The target was a minor tail protein, or possibly one domain of it: MGDAMKPTIGRIVHYHSHGTPNGEYPQAPHAAIITAVYPAGIVGLPNNGVVYVGLCILHPTGWFFNQMVPYSDEPVPGSWSWPPHVEDDNPVR

The starting binder was an antibody Fv: VH: EVQLVQSGAELKKPGESLKISCKASGYSFTSYYIVWVRQMPGEGLEWMGSILPGLSLSRYSLSFEGRVTFSVDKSTTTAYLQWSSLKVSDSAIYYCAREYVDPFFDQWLDPWGQGTLVTVSS VL: DIVMTQSPSSLSASVGDRVTITCRASQSVGNYFNWYQQKPGKAPKVLIYAVSNLQSGIPSRFSGSGSGSHFTLTISSLQPEDFATYYCQEIGYFNIVTFGQGTKVEIK

The site comprised target strands carrying Phe64 to Asn66 and the loops around them, notably His18 to Tyr25 and Gln67 to Pro77. Heavy CDR-H1 lay against target His18, the leucines of CDR-H2 covered a hydrophobic patch around target Pro70, and CDR-H3 reached from target Pro21 to Phe64. The light chain met target Phe65 to Met68.

Every structure here was predicted, and the binding outcomes were computed from those models rather than measured. Numbering is sequential along each chain. Binder residues are marked heavy or light, and unmarked residues are the target's. Each mutant was compared with the template, the best design up to that point.

Heavy L57F, Y100M and F104D together were predicted to bind far more weakly. Heavy Leu57 had rested on Val50 and Pro70 and heavy Tyr100 on Pro21, while heavy Phe104 only grazed the target. The mutant could not be placed reliably, so there were no new contacts to interpret.

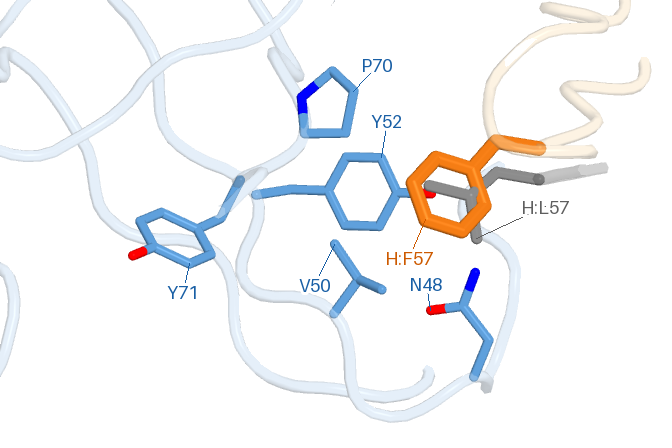
Heavy L57F, with the old side chain in gray, the new one in orange, and target residues including Val50, Tyr52 and Pro70 in blue. In every panel, a dashed line is a polar contact in that particular model; the description keeps to bonds found in a majority of the models.

Predicted binding also fell steeply with heavy Y33L and P103Q plus light Y93F. Heavy Pro103 had lain against Thr20 and Tyr25, light Tyr93 against Gln67, and heavy Tyr33 at the edge of Pro70. No dependable complex emerged. Losing the proline may have loosened CDR-H3, but that change was not isolated.

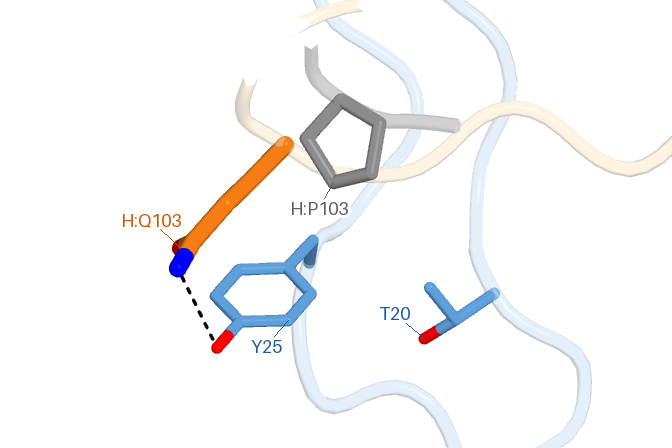
Heavy P103Q beside target Thr20 and Tyr25.

A mutant with heavy S31Y and D102E and light F94L was predicted to bind more tightly, and became the template. Heavy Tyr31 kept the serine's backbone hydrogen bond to His18 and its contact with Pro77, while heavy Glu102, like the aspartate, had no steady partner. Light Leu94 retained Tyr38 and Met68, added Ile42, and bonded through its backbone to Gln67, as did light Gly92. Heavy Arg59 gained a hydrogen bond to the Gly44 backbone. The smaller leucine may have let CDR-L3 settle closer, though the credit belonged to the whole set.

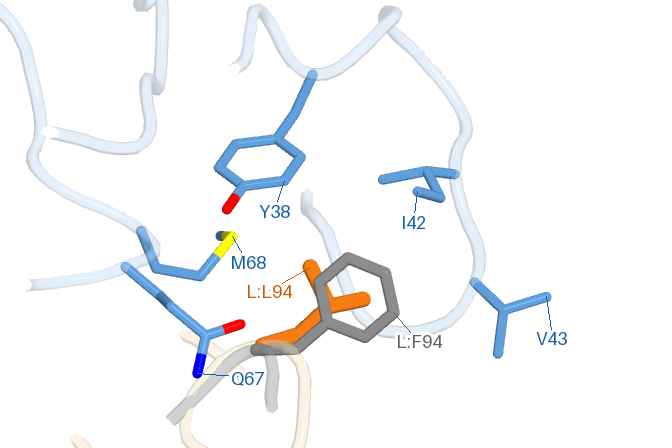
Light F94L among target Tyr38, Ile42, Gln67 and Met68.

Heavy Y31R and P103A with light G92P gave much weaker predicted binding. The original residues had engaged His18 and Pro77, Thr20 and Tyr25, and Gln67, respectively, and the mutant's placement was uncertain. Proline restricts the backbone and lacks an amide hydrogen, so it may have been a poor substitute for a hydrogen-bonding glycine.

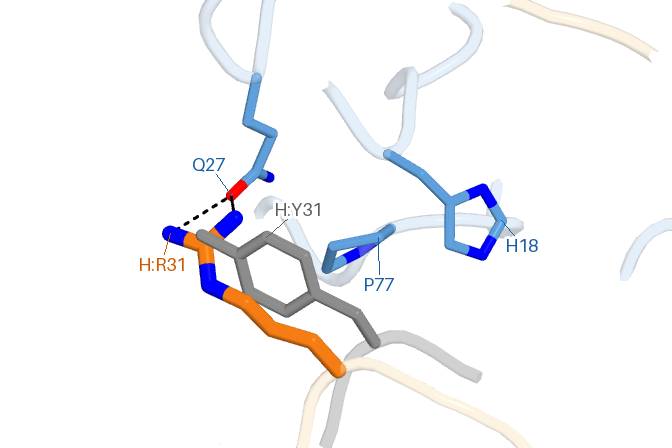
Heavy Y31R near target His18, Gln27 and Pro77.

With heavy Y33F and L55M and light N95H, the Fv was again expected to bind far more weakly. Heavy Leu55 had covered Pro70, Ser72 and Val76, light Asn95 had bonded to the Gln67 backbone, and heavy Tyr33 had been peripheral. Without a trustworthy model of the mutant, the cause stayed open.

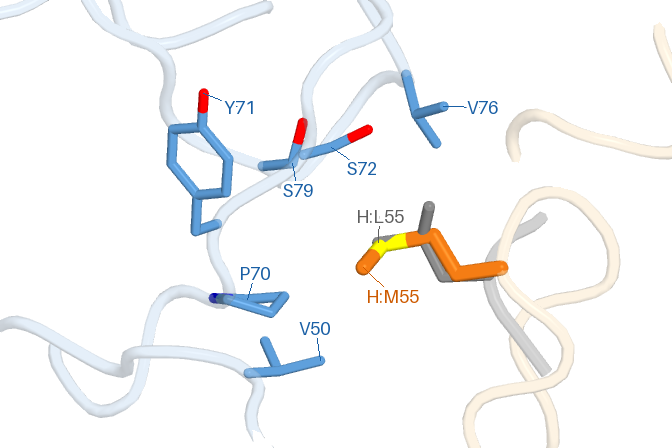
Heavy L55M with target Pro70, Ser72 and Val76.

Combining heavy P103I and F104Y with light N95L weakened predicted binding. Heavy Ile103 kept Tyr25 but lost Thr20, and heavy Tyr104 kept Phe64 but lost Tyr25. Light Leu95, whose side chain cannot hydrogen bond, left Gln67 for Tyr52 and Met68, and light Gly92 also lost its bond to Gln67. New heavy-chain contacts along Val43 to Leu45 apparently did not compensate.

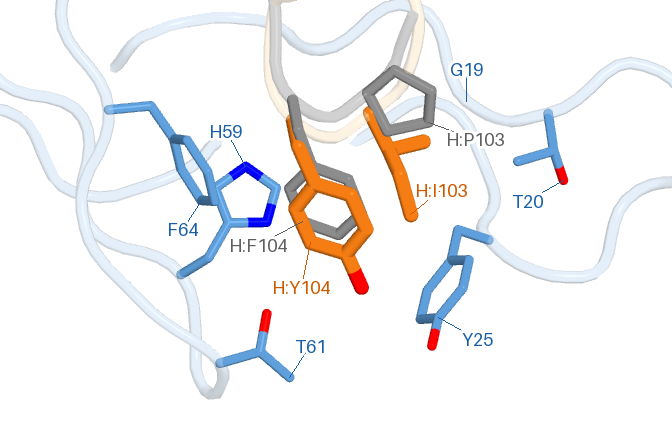
Heavy F104Y and P103I near target Thr20, Tyr25 and Phe64.

Heavy Y31S, F104I and F105Y left predicted binding about the same, and the template stood. Heavy Ser31 still met His18 and Pro77, heavy Ile104 still touched Phe64, and heavy Tyr105 held Tyr15, Ile57 and Phe64. Losses, including heavy Arg59's bond to Gly44, may have been offset by gains such as a bond from heavy Tyr32 to the Gly19 backbone.

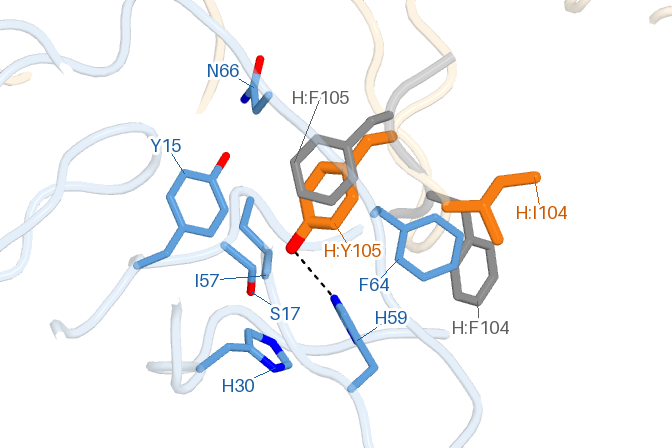
Heavy F105Y and F104I with target Tyr15, Ile57 and Phe64.

The mutant carrying heavy Y31D and L57Y and light Y32K was modelled as binding more weakly. Both heavy positions kept their partners. Light Tyr32, however, had hydrogen bonded to the Phe65 backbone, whereas the lysine only brushed Phe65 and Asn66. The backbone bonds from light Gly92 and Leu94 to Gln67 went too, suggesting that the light chain's grip had suffered.

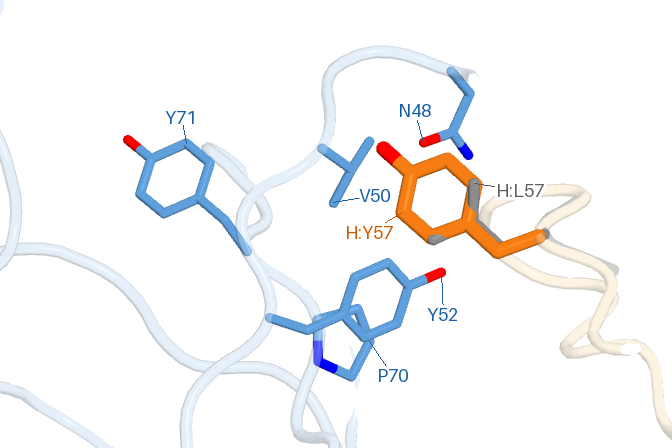
Heavy L57Y beside target Val50, Tyr52 and Pro70.

Heavy Y32F, G54P and Y100F made no appreciable difference to predicted binding and were not kept. Heavy Phe32 added Pro21 to its His18 contact, heavy Pro54 closed onto Val76, and heavy Phe100 settled against Thr20 and Pro21. Meanwhile heavy Pro103 left Thr20 and Tyr25, so the packing seemed merely redistributed.

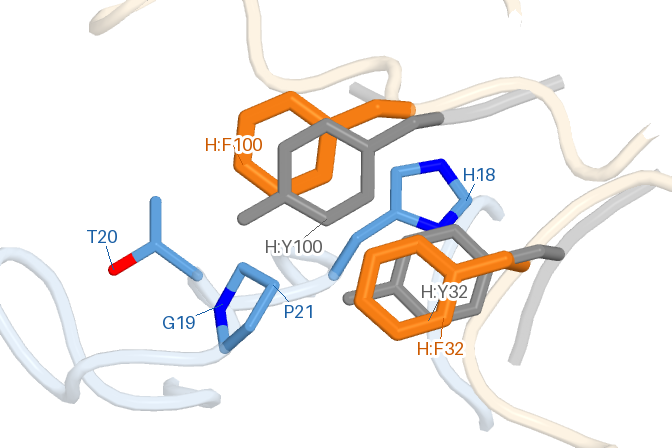
Heavy Y32F and Y100F along target His18 to Pro21.

Heavy W108P alone was predicted to bind more tightly and was carried forward. Neither tryptophan nor proline made steady contact with the target, so the effect was presumably indirect, through the shape of CDR-H3. Heavy Pro103 moved from Thr20 and Tyr25 to Ile57, Phe64 and Asn66, and heavy Phe105 took its former place. In CDR-H1, heavy Tyr31 gained Gln27, while heavy Tyr32 gained Pro21 and a hydrogen bond to the Gly19 backbone.

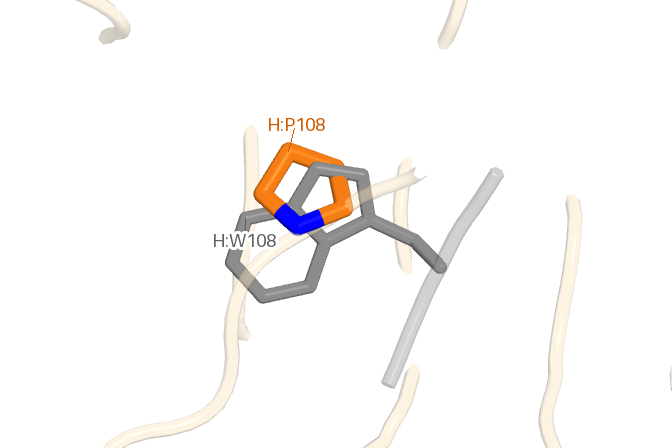
Heavy W108P, with no target residue close enough to draw.

On this template, heavy Y32F by itself weakened computed binding. The ring still lay against His18 and Pro21, but the packing and hydrogen bond to Gly19 disappeared. Since only a hydroxyl had been removed, its bond to the target backbone was the likely reason tyrosine did better. The earlier neutral mutant containing Y32F had come from a template that lacked this bond.

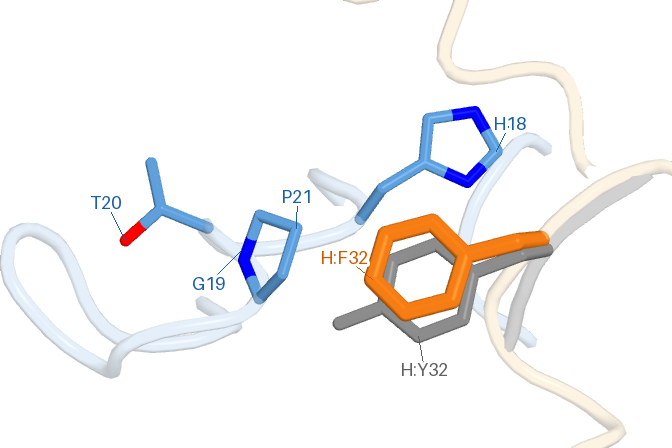
Heavy Y32F beside target His18, Gly19 and Pro21.

Heavy Y32Q was predicted to bind far more weakly. Glutamine held none of the tyrosine's contacts with His18, Gly19 and Pro21, and heavy Tyr31 and Arg98 lost Gln27 and Pro21, respectively. Set beside the phenylalanine, this suggested that the ring mattered as well as the hydroxyl, and that a flexible polar side chain could not stand in for it.

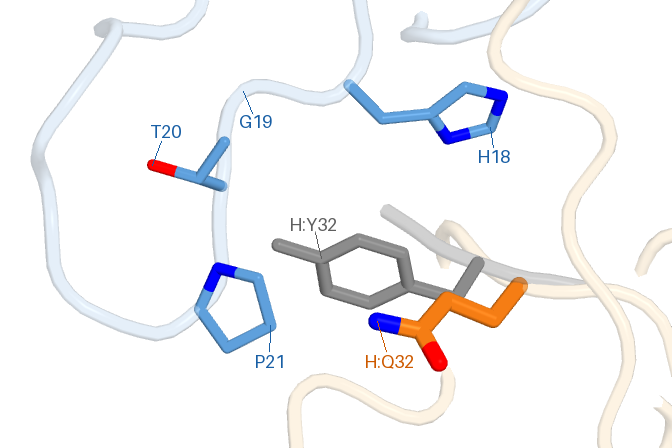
Heavy Y32Q facing target His18 to Pro21.

Heavy Y31F and F105D with light Y93L brought a large drop in predicted binding. Heavy Phe31 kept its packing but lost the backbone bond to His18, heavy Asp105 abandoned Thr20 and Tyr25, and light Leu93 scarcely reached Gln67. Heavy Tyr32 also lost its bond to Gly19. A carboxylate was plausibly ill suited to a surface that had held a phenyl ring, though the other mutations may have contributed.

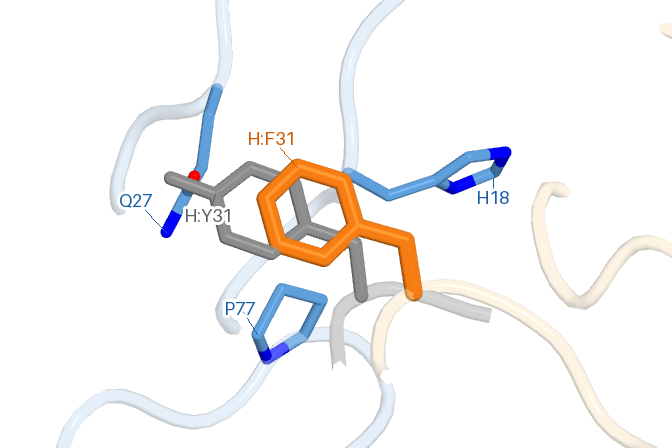
Heavy Y31F with target His18, Gln27 and Pro77.

Much weaker binding was also computed for heavy E102D, P103L and F104Y. Heavy Asp102 kept the bond to the His18 backbone but lost Ser17. Heavy Pro103 and Phe104 had between them covered His30, Ile57, His59, Phe64 and Asn66, yet their replacements retained only Phe64, and heavy Phe105 lost Tyr25. The loop appeared to fit the target's strands less closely.

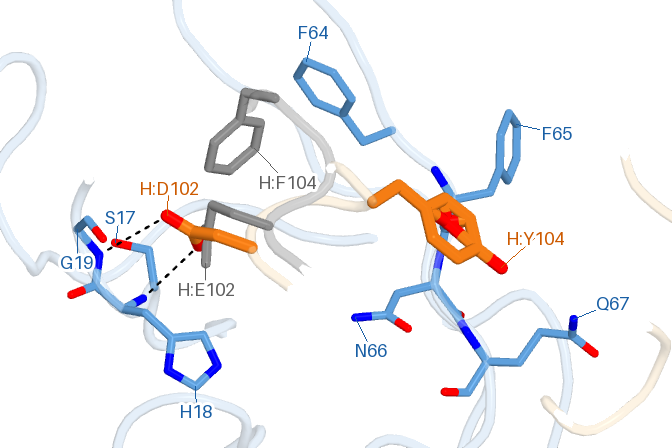
Heavy E102D and F104Y near target Ser17, His18, Phe64 and Asn66.

Heavy L52N, E102V and F104N yielded tighter predicted binding and a new template. Heavy Leu52 had only skimmed Pro70, Pro77 and Gly78, whereas the asparagine hydrogen bonded to the Pro77 backbone. Heavy Val102 gave up Ser17 and His18, and heavy Asn104 had no steady contact, but heavy Val101 returned to His18 and heavy Phe105 took over His59 and Phe64. The new bond and the repacked loop may both have helped, and their shares could not be separated.

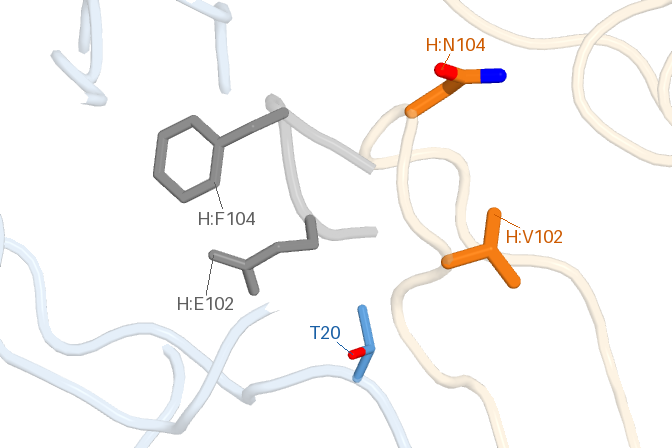
Heavy E102V and F104N near target Thr20, with the old binder laid onto the new pose.

The heavy Y31W, L57M and V101G mutant was expected to bind far more weakly. Heavy Tyr31 and Val101 had both met His18, and heavy Leu57 had covered Val50 and Pro70. No convincing arrangement was found for the mutant, so disruption around His18 remained only a guess.

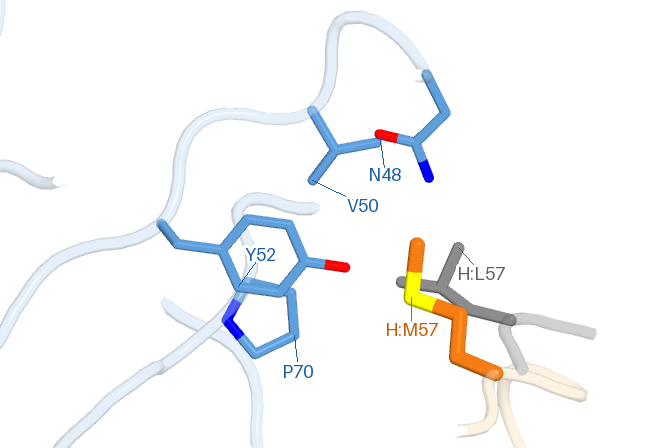
Heavy L57M among target Asn48, Val50, Tyr52 and Pro70.

Light Y93R was predicted to bind more weakly. The tyrosine had only grazed Tyr38 and Gln67, and the arginine likewise grazed Gln67, so direct contacts explained little. Light Tyr32 regained its bond to Phe65, but light Gly92 lost its bond to Gln67 and heavy Arg59 let go of Gly44 and Pro46, hinting at a wider shift.

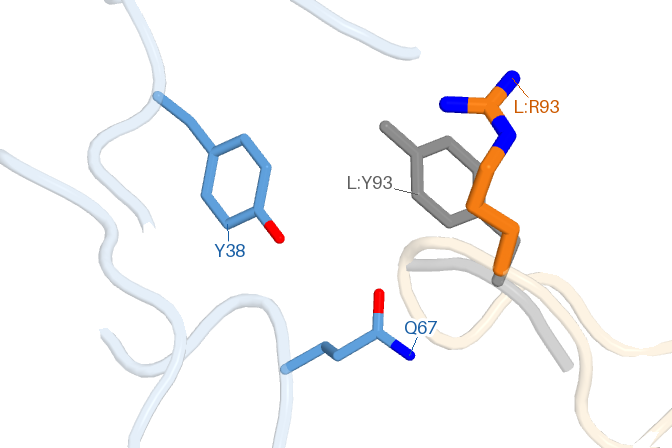
Light Y93R beside target Tyr38 and Gln67.

The best design therefore carried heavy S31Y, L52N, D102V, F104N and W108P with light F94L. Its interface was modelled with confidence, and it was predicted to bind far more tightly than the start.

Its sequence was: VH: EVQLVQSGAELKKPGESLKISCKASGYSFTYYYIVWVRQMPGEGLEWMGSINPGLSLSRYSLSFEGRVTFSVDKSTTTAYLQWSSLKVSDSAIYYCAREYVVPNFDQPLDPWGQGTLVTVSS VL: DIVMTQSPSSLSASVGDRVTITCRASQSVGNYFNWYQQKPGKAPKVLIYAVSNLQSGIPSRFSGSGSGSHFTLTISSLQPEDFATYYCQEIGYLNIVTFGQGTKVEIK

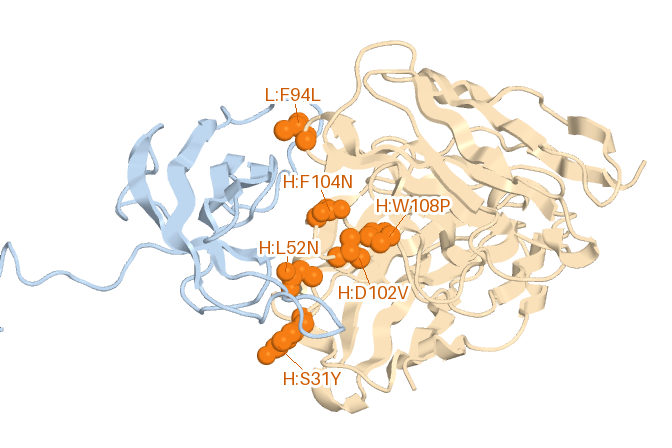
The final complex, with the target pale blue, the binder pale orange, and side chains that differ from the start as orange spheres.

Overall, the predictions favored a binder that paired hydrophobic packing with hydrogen bonds to the target's exposed backbone. The clearest preference was for tyrosine at heavy 32, with its ring on His18 and its hydroxyl apparently bonded to Gly19. Proline at heavy 108 helped without steady target contact, and tyrosine was preferred to arginine at light 93.

The other preferences rested on combined mutations and the final contacts. They included heavy Tyr31 on Gln27 and Pro77, although serine was tolerated, and a small hydrogen-bond donor at heavy 52 for the Pro77 backbone. Heavy Leu55 and Leu57 suited the Pro70 patch, heavy Val101 met His18, and heavy Arg59 reached Gly44. Heavy Pro103 and an aromatic at heavy 105 covered Tyr25 and Phe64, while light Gly92, Leu94 and Asn95 held Asn66 to Met68. Heavy 102 and 104 needed no firm contact of their own. The predictions disfavored removing the ring or hydroxyl of heavy Tyr32, and every combination that put aspartate at heavy 105 or replaced heavy Leu57, heavy Pro103 or light Asn95.